# Substitutions in an antibody Fv against an XRE family regulator

The target is an XRE family transcriptional regulator from Bacillota.

Target sequence: MKGTLETIRIAKGYSQSEMARKLEIPTSTYYVYETGKRKVPMDIAEKVSKILGEDINDIFLPATFTVSKTKTNHTA

Starting Fv, with VH and VL each numbered sequentially: VH: DVQLQESGPSLVKPSQTLSLTCSVTGDSITNSGWSWIRKFPGNRLEYMGYVRTDGSTLYNPSLKSRISITRDTSKNQYYLDLNSVTTEDTATYYCANQSRGYWGQGTLVTVSA VL: DIVLTQSPATLSVTPGNSVSLSCRASQSVQVVLHWYQQKSHESPRLLIKYAAMSLSGIPSRFSGSGSGTDFTLSINSVETEDFGMYFCQQVYMGKQTFGGGTKLEIK

Co-folded model of the target and the binder:
């Protein structure tokens, strides 16, 4: 669950400093967002979604270990 | 619905460049990242490369000297160029948006004299 | 290179039974590992991403688990439509590789 944003960032091949640069925030600020120590503002979340090319809900909703269907959220 | 379609030659001679096009409909290619993957005879899958939303690329290191992935956002297409092919490059080539699970139907490319 | 070793190579199962498919990485990929199904003459179908993330349109009988180097795809109550090839793929920091696959077949 923790680290869904981290996981997607790593899969896309971005470092934390590259993400911070693209978001125009300090790397330390990005770090506290990525580790869940601070809630991510919606405007930052939207920019993260654009940078990573993933649905905002896939990045920021908690991943769950369930055998049940998750909600469909693949809209533009 | 998002759809991907590969197009290009089915036969390429050794030492030539293999060039393929992926045409995407149903979404802008700038909204996501897009991959090329190939399947060799014998069911072995190989990732080739990936173009990110900003147009930057990541390549399989084993292909890095020979591969180029580019895109044309006005045509909503992205491209594979694989230089200096050999018969070992014979495979079915797929374009894909892996994170969303969209794949083209694949195109068989044979490299033969 | 990160090598993914899938086992078993072939798994025979009677429909209705449950199975687990293994994928082992030669070094940690954290949770950056995906599972695909591929049936004859079809393109790969994404089942699970990031080790355990469920996907819309994939039956709930498919689930994934694991992290680091040891990953499992579980299929509860296998149905006849589930027979085919299963591949794992790691996508860790641009070193993407696929496993050699597990064939799931009717016993």
């Amino acid at each position: 669950m923790k680290g869904t944003l981290e996981t997607i960032r790593i899969a896309k091949g971005y470092s934390q400093s590259e993400m911070a640069r693209k978001l125009e925030i300090p790397t330390s600020t990005y770090y506290v967002y990525e580790t869940g120590k601070r809630k991510v503002p919606m405007d930052i979340a939207e920019k993260v979604s654009k940078i990573l090319g993933e649905d905002i809900n896939d990045i920021f909703l908690p991943a769950t270990f369930t055998v049940s269907k998750t909600k469909t959220n693949h809209t533009a | 619905d998002v759809q991907l379609q590969e197009s290009g030659p089915s036969l390429v001679k050794p030492s030539q460049t293999l060039s393929l096009t992926c045409s995407v409909t149903g979404d802008s290619i700038t909204n996501s990242g897009w991959s090329w993957i190939r399947k060799f005879p014998g069911n072995r899958l190989e990732y080739m490369g990936y173009v990110r939303t900003d147009g930057s690329t990541l390549y399989n290191p084993s292909l890095k000297s020979r591969i180029s992935i580019t895109r044309d956002t006005s045509k909503n297409q992205y491209y594979l160029d694989l230089n200096s092919v050999t018969t070992e490059d014979t495979a079915t080539y797929y374009c894909a948006n892996q994170s969303r699970g969209y794949w083209g139907q694949g195109t068989l490319v044979t490299v033969s004299a | 290179d990160i090598v993914l070793t899938q086992s078993p190579a072939t798994l025979s199962v009677t429909p209705g039974n449950s199975v687990s498919l293994s994928c082992r990485a030669s070094q940690s990929v954290q949770v950056v590992l995906h599972w695909y199904q591929q049936k004859s003459h079809e393109s790969p179908r994404l089942l699970i991403k990031y080790a355990a993330m469920s996907l819309s349109g994939i039956p709930s009988r498919f689930s994934g688990s694991g992290s680091g180097t040891d990953f499992t795809l579980s299929i509860n109550s296998v149905e006849t439509e589930d027979f085919g090839m299963y591949f794992c793929q790691q996508v860790y920091m641009g070193k993407q590789t696929f496993g050699g696959g597990t064939k799931l077949e009717i016993k």

All structures and binding outcomes here are predictions from modelled complexes, not measurements.

## VL V32→A and L55→V

VL V32 packs against target I10 and A11, while L55 makes no lasting contact. Do VL V32→A and L55→V tend to improve binding or spoil it?

They are predicted to spoil it. Neither new residue holds the target, and the pose shifts. The lost valine packing may be the cost here. The starting design stays.

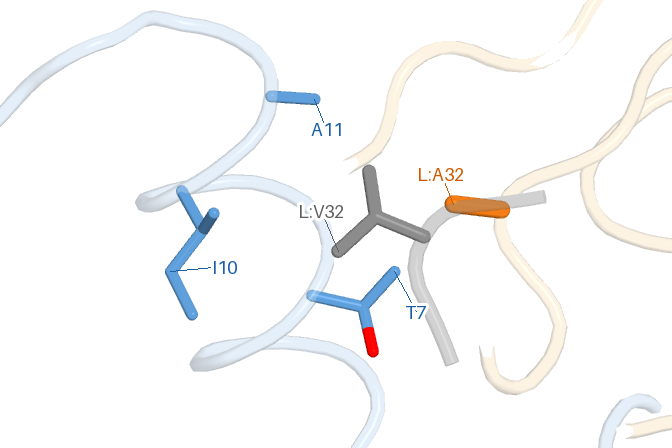
VL V32→A beside target T7, I10 and A11, with the old side chain gray, the new one orange and target residues blue. Dashes in these pictures mark polar contacts in a single prediction; only those that persist from model to model count as bonds in the text.

## VH S32→N and S56→I, VL L55→V

VH S32 hydrogen-bonds to the backbone of target G53; the other positions have no steady partner. True or false: VH S32→N and S56→I with VL L55→V change binding very little?

False; predicted binding improves. N32 only brushes G53, but the pose shifts and VH T53 gains a hydrogen bond to target Y14. Other bonds are lost, so the contacts leave the gain unexplained. All three substitutions carry forward.

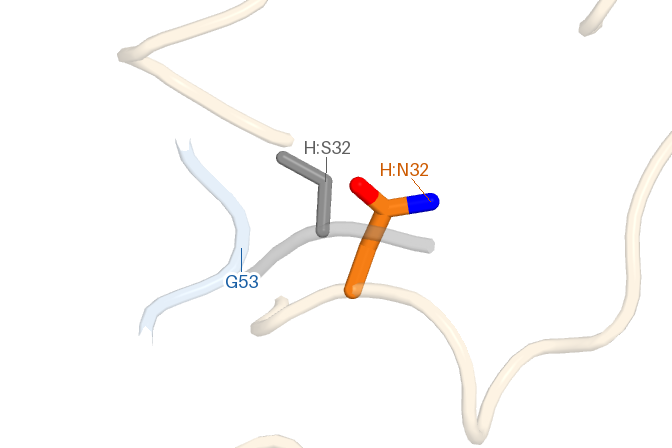
VH S32→N beside target G53.

## VH N32→S, R52→Y and D54→Q

VH N32 brushes target G53. VH R52 bonds to the target's G13 backbone, packs on Y14 and pairs with E18, while VH D54 pairs with K22. Do N32→S, R52→Y and D54→Q make the binder stick better?

No, predicted binding is far worse than for the best design so far. No reliable pose emerges, plausibly because neutral side chains cannot replace those salt bridges.

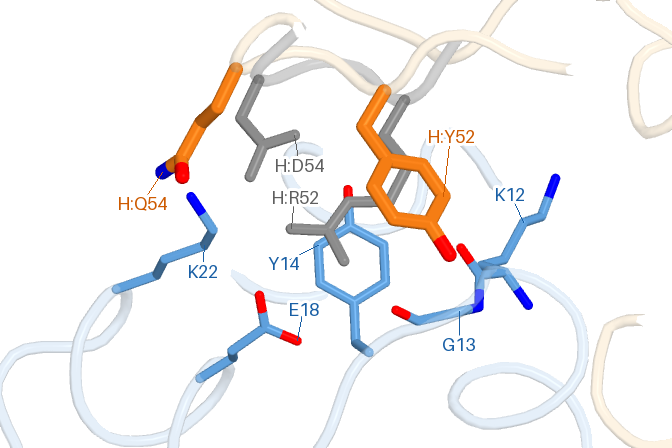
VH R52→Y and D54→Q laid onto the earlier pose, near target K12, G13, Y14, E18 and K22.

## VH Q98→E, VL Q30→R, V32→A and Q96→H

VL Q30 rests on target K2 and VL V32 on A11; the other glutamines have no steady partner. Would VH Q98→E with VL Q30→R, V32→A and Q96→H compromise the hold?

Unlikely; it is predicted to tighten. R30 forms a salt bridge with target E6, while A32 and H96 graze T7 and A11, respectively. The charge pair is a plausible cause, though untested alone. All four carry forward, including the alanine from an earlier losing candidate.

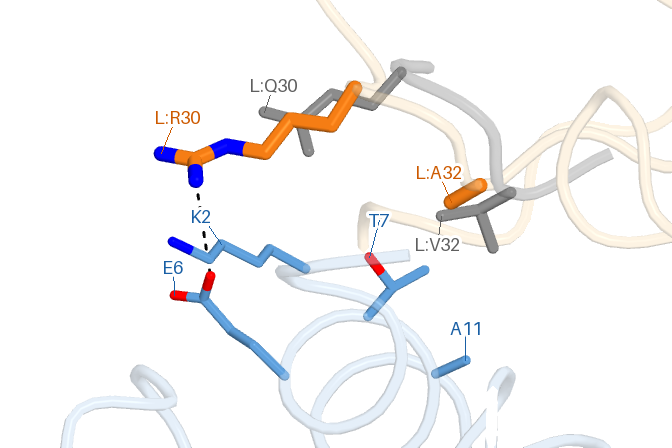
VL Q30→R and V32→A near target K2, E6, T7 and A11.

## VH S99→D, VL A32→F

VH S99 hydrogen-bonds to target K12 and E54, and VL A32 grazes T7. What consequence do S99→D and A32→F have?

Predicted binding becomes much weaker. D99 pairs with K12 but sits near negative E54, whereas neutral serine suits both. F32 packs on T7, I10 and A11, yet the pose shifts and VL V31 and V91 lose their packing, suggesting crowding.

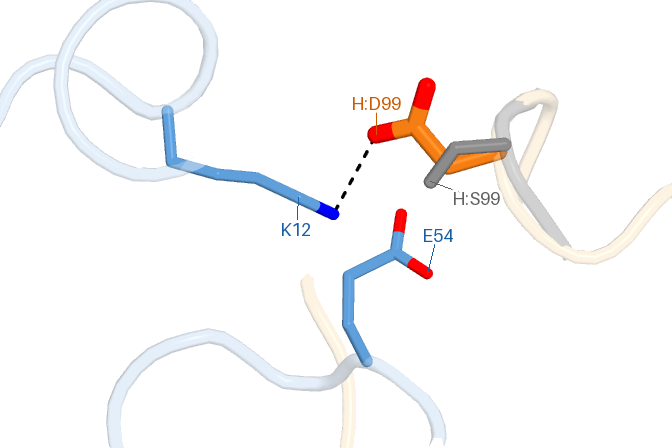
VH S99→D near target K12 and E54, with the old binder laid onto the new pose.

## VH R52→G, S99→L and R100→K, VL R30→Y

VH R100 bonds to the target's G53 backbone, packs on E54 and pairs with D55. VH R52, VH S99 and VL R30 reach target E18, K12 and E6, respectively. Do VH R52→G, S99→L and R100→K with VL R30→Y favour binding or disfavour it?

The prediction strongly disfavours them, and gives no trustworthy pose. Disturbing so many polar contacts together probably leaves too little anchorage.

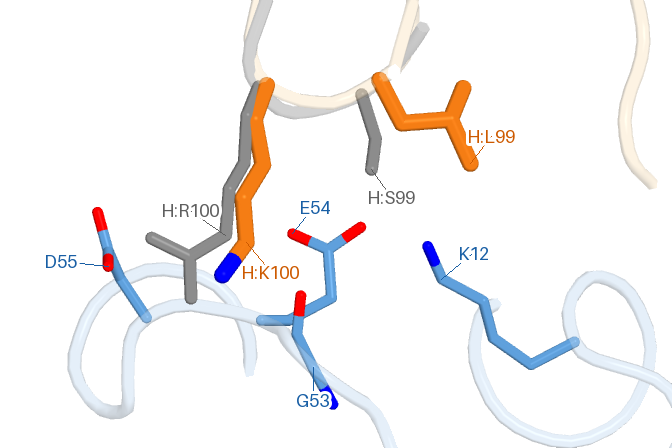
VH R100→K and S99→L laid onto the earlier pose, near target K12, G53, E54 and D55.

## VH R52→A, L58→R and R100→S

The VH arginines pair with target E18 and D55, and VH L58 lies against G13. Do R52→A, L58→R and R100→S tend to help or harm?

They are predicted to harm binding greatly. A52 and S100 lose hold of the target, and the pose shifts. R58 bonds to the K12 backbone, apparently a poor exchange for the arginines' reach and charge at their original sites.

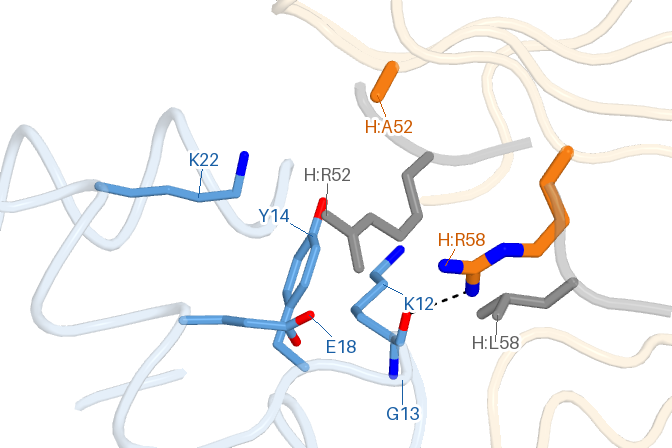
VH R52→A and L58→R near target K12, G13, Y14, E18 and K22.

## VH Y50→K and L58→V

VH Y50 packs on target K12, and VH L58 on G13. True or false: Y50→K and L58→V make little difference?

False; predicted binding deteriorates sharply. K50 bonds to the A11 backbone, and V58 scarcely reaches G13. Tyrosine's ring probably cushions the long side chain of K12 better than another positive lysine can.

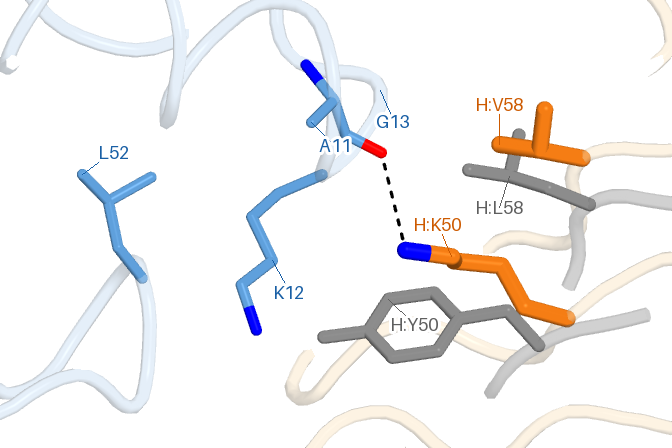
VH Y50→K and L58→V near target A11, K12, G13 and L52.

## VH I56→K and R100→Y, VL V31→S and A32→F

VH I56 has no steady partner, VH R100 grips target G53 through D55, and VL V31 and A32 meet T7. Do VH I56→K and R100→Y with VL V31→S and A32→F strengthen binding?

No, the model has it weakening. Y100 still packs on E54 and bonds to the D55 backbone, but cannot form a salt bridge. K56 grazes E18, S31 lets go of T7, and F32 packs there while VL V91 loses A11. Both lost charge and disturbed packing may contribute.

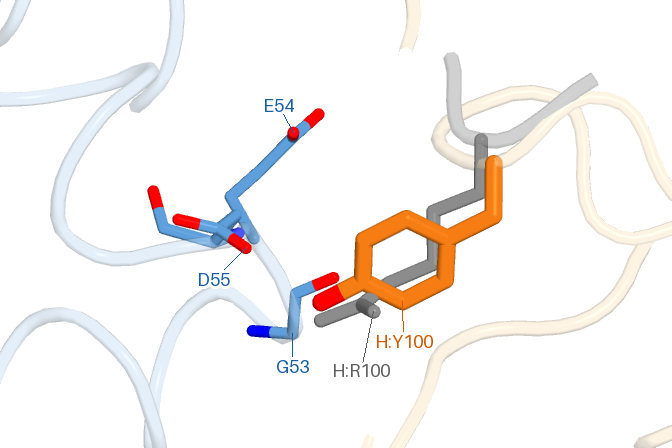
VH R100→Y beside target G53, E54 and D55.

## VH Y50→W, R52→K and R100→K, VL R30→Q

VH Y50 rests on target K12, and these arginines pair with E18, D55 and E6. Would VH Y50→W, R52→K and R100→K with VL R30→Q compromise the hold?

Yes, severely, in the prediction. W50 loses K12, and Q30 loses E6. Binder K52 bonds to Y14 and K100 packs on E54, but neither keeps its salt bridge. Arginine's broad, branched tip seems to matter as well as its charge.

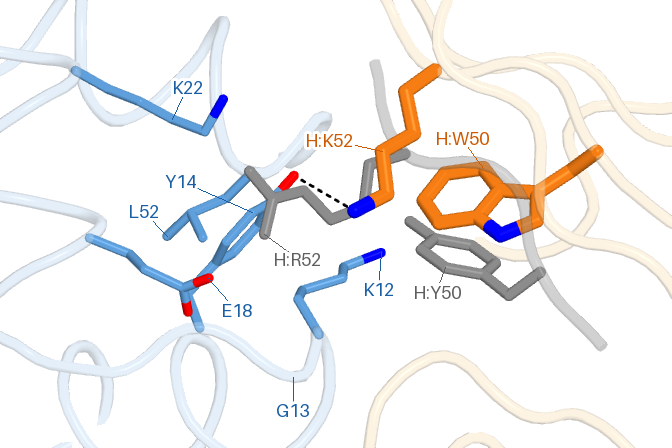
VH R52→K and Y50→W near target K12, G13, Y14, E18, K22 and L52.

## VL V31→L and M93→H

VL V31 packs on target T7, while VL M93 now has no lasting contact. What follows from V31→L and M93→H?

Predicted binding becomes stronger. L31 still packs on T7, and H93 finds no steady partner. Leucine may fit the helix surface more snugly, but the contacts show no clear cause. Both substitutions join the best design so far.

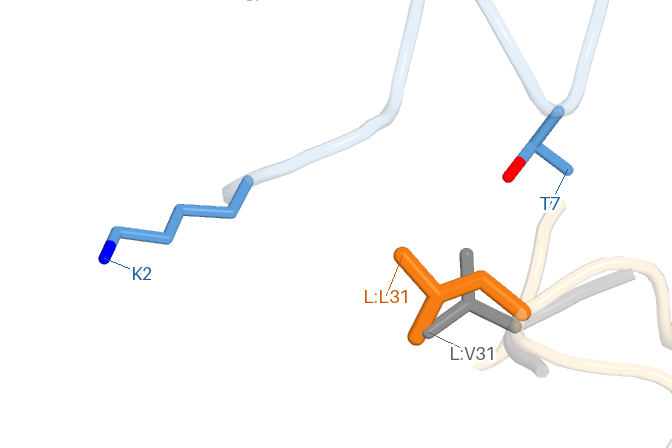
VL V31→L near target K2 and T7, with the old binder laid onto the new pose.

## VH D54→F and L58→F, VL Y50→H and V91→E

VH D54 pairs with target K22, and VH L58 brushes K12 and G13. VL Y50 packs on T7 and I8 and bonds to E54; VL V91 packs on A11. Do VH D54→F and L58→F with VL Y50→H and V91→E favour binding?

They strongly disfavour it in the model, and the pose shifts. F54 packs on E18 and K22 without a salt bridge, F58 loses contact, and H50 keeps only the E54 bond. E91 pairs with K12 but, like VH D99 earlier, approaches E54, which probably repels it.

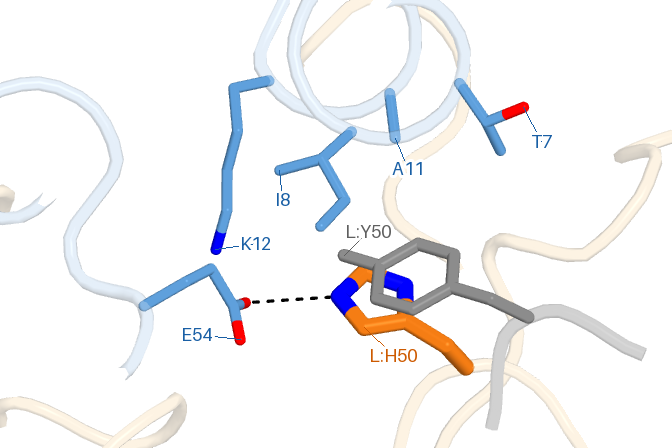
VL Y50→H near target T7, I8, A11, K12 and E54.

## VH T53→N and R100→K, VL A52→L and V91→T

VH T53 bonds to target Y14 and the I51 backbone, and VH R100 holds G53 through D55. VL V91 packs on A11; VL A52 has no steady partner. Do VH T53→N and R100→K with VL A52→L and V91→T improve binding or spoil it?

They are expected to spoil it. N53 adds a bond to the target's K50 backbone and VL L52 reaches M1, but K100 disengages and T91 only grazes I10 and A11. VH S99 and VL Y50 also lose their bonds to E54, and these losses likely outweigh the gains.

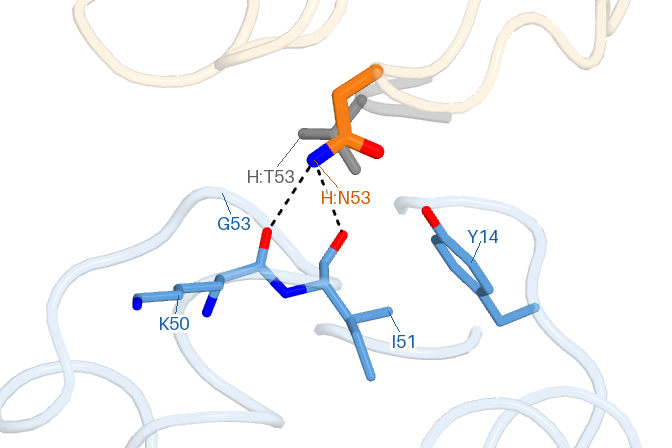
VH T53→N near target Y14, K50, I51 and G53.

## VH Y50→D, VL L31→A

VH Y50 packs on target K12, and VL L31 on T7. True or false: Y50→D and L31→A leave binding much the same?

False; computed binding falls steeply. D50 makes no steady contact with K12 despite their opposite charges, and A31 hardly reaches T7. The pose shifts and VH R52 loses G13, Y14 and E18, suggesting that the larger side chains help seat the binder.

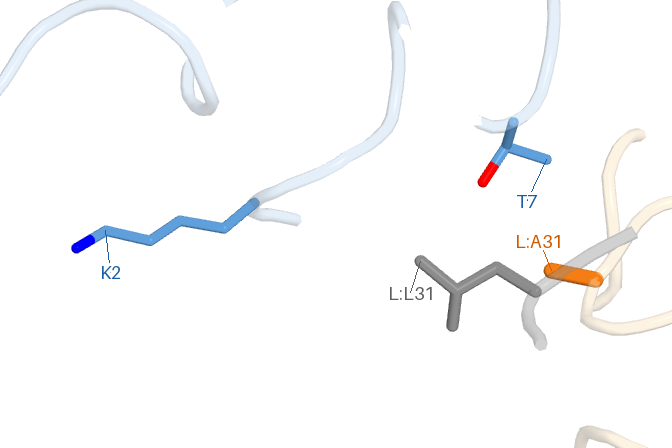
VL L31→A near target K2 and T7.

## VH N31→S, N32→L and D54→Q, VL R30→Y

VH N31 and N32 brush target G53, while VH D54 and VL R30 pair with K22 and E6. Do VH N31→S, N32→L and D54→Q with VL R30→Y give a firmer hold?

No, the predicted hold is weaker. S31 still brushes G53, L32 packs on it, Q54 packs on K22 and Y30 on K2. Packing seems an inadequate replacement for the salt bridges.

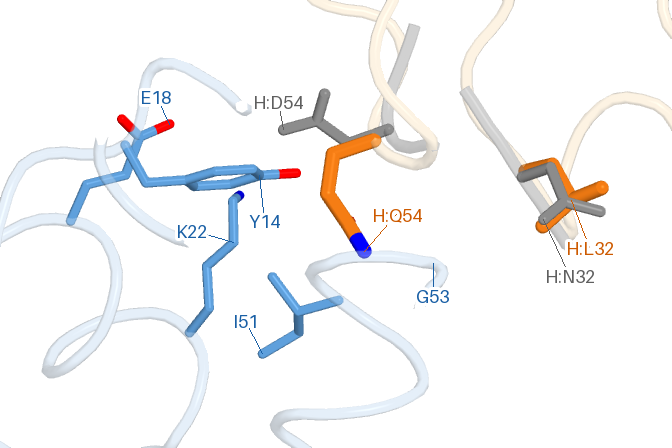
VH D54→Q and N32→L near target Y14, E18, K22, I51 and G53.

## VH N31→S, N32→W and R52→V, VL V55→I

The VH asparagines graze target G53, VH R52 spans G13, Y14 and E18, and VL V55 has no lasting contact. Would VH N31→S, N32→W and R52→V with VL V55→I compromise binding?

Yes, greatly, by prediction, and no dependable pose is found. Valine cannot supply arginine's polar contacts, and tryptophan may crowd G53.

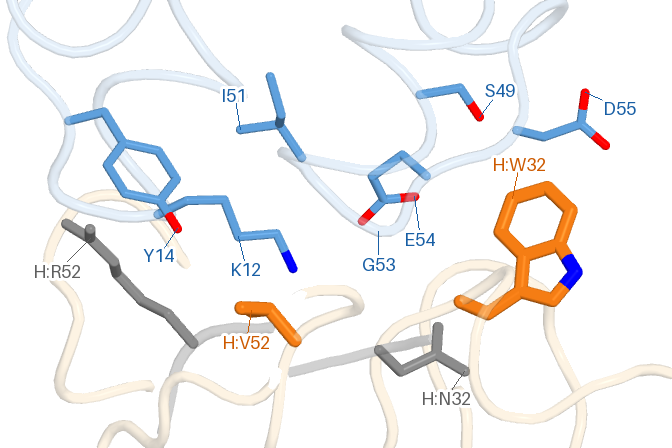
VH R52→V and N32→W near target K12, Y14, S49, I51, G53, E54 and D55.

## What does this target want from a binder?

The best design overall carries VH S32→N, S56→I and Q98→E, with VL Q30→R, V31→L, V32→A, L55→V, M93→H and Q96→H. It is predicted to bind far better than the start, with a confidently modelled interface.

Final sequence: VH: DVQLQESGPSLVKPSQTLSLTCSVTGDSITNNGWSWIRKFPGNRLEYMGYVRTDGITLYNPSLKSRISITRDTSKNQYYLDLNSVTTEDTATYYCANESRGYWGQGTLVTVSA VL: DIVLTQSPATLSVTPGNSVSLSCRASQSVRLALHWYQQKSHESPRLLIKYAAMSVSGIPSRFSGSGSGTDFTLSINSVETEDFGMYFCQQVYHGKHTFGGGTKLEIK

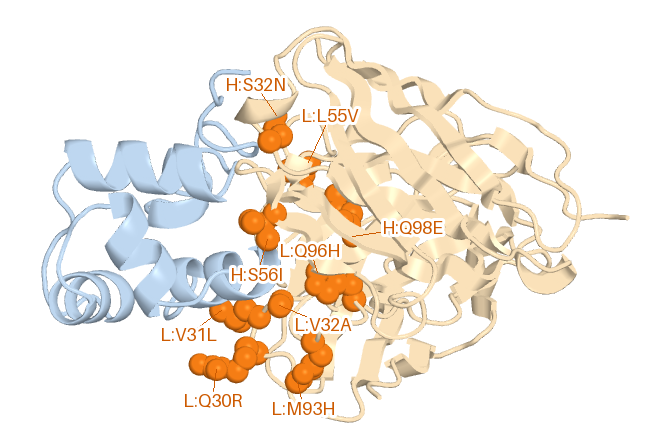
The final complex, with the target pale blue, the binder pale orange and side chains that differ from the start as orange spheres.

Substitutions always came in groups, so preferences at single positions are inferences. The predictions favour arginine at VH 52 for target G13, Y14 and E18, at VH 100 for G53 through D55, and at VL 30 for E6. VH D54 complements target K22, and VL K49 pairs with E54 and D58. Small hydroxyl side chains suit VH 53, by target Y14 and I51, and VH 99, between K12 and E54.

For packing, they favour tyrosine at VH 50 against target K12. VL L31, Y50, V91 and Y92 cover the target helix at T7, I8, I10 and A11.

They disfavour replacing the arginines, even with lysine, trading salt bridges for packing, placing an acid near target E54, and putting a bulky ring at VL 32.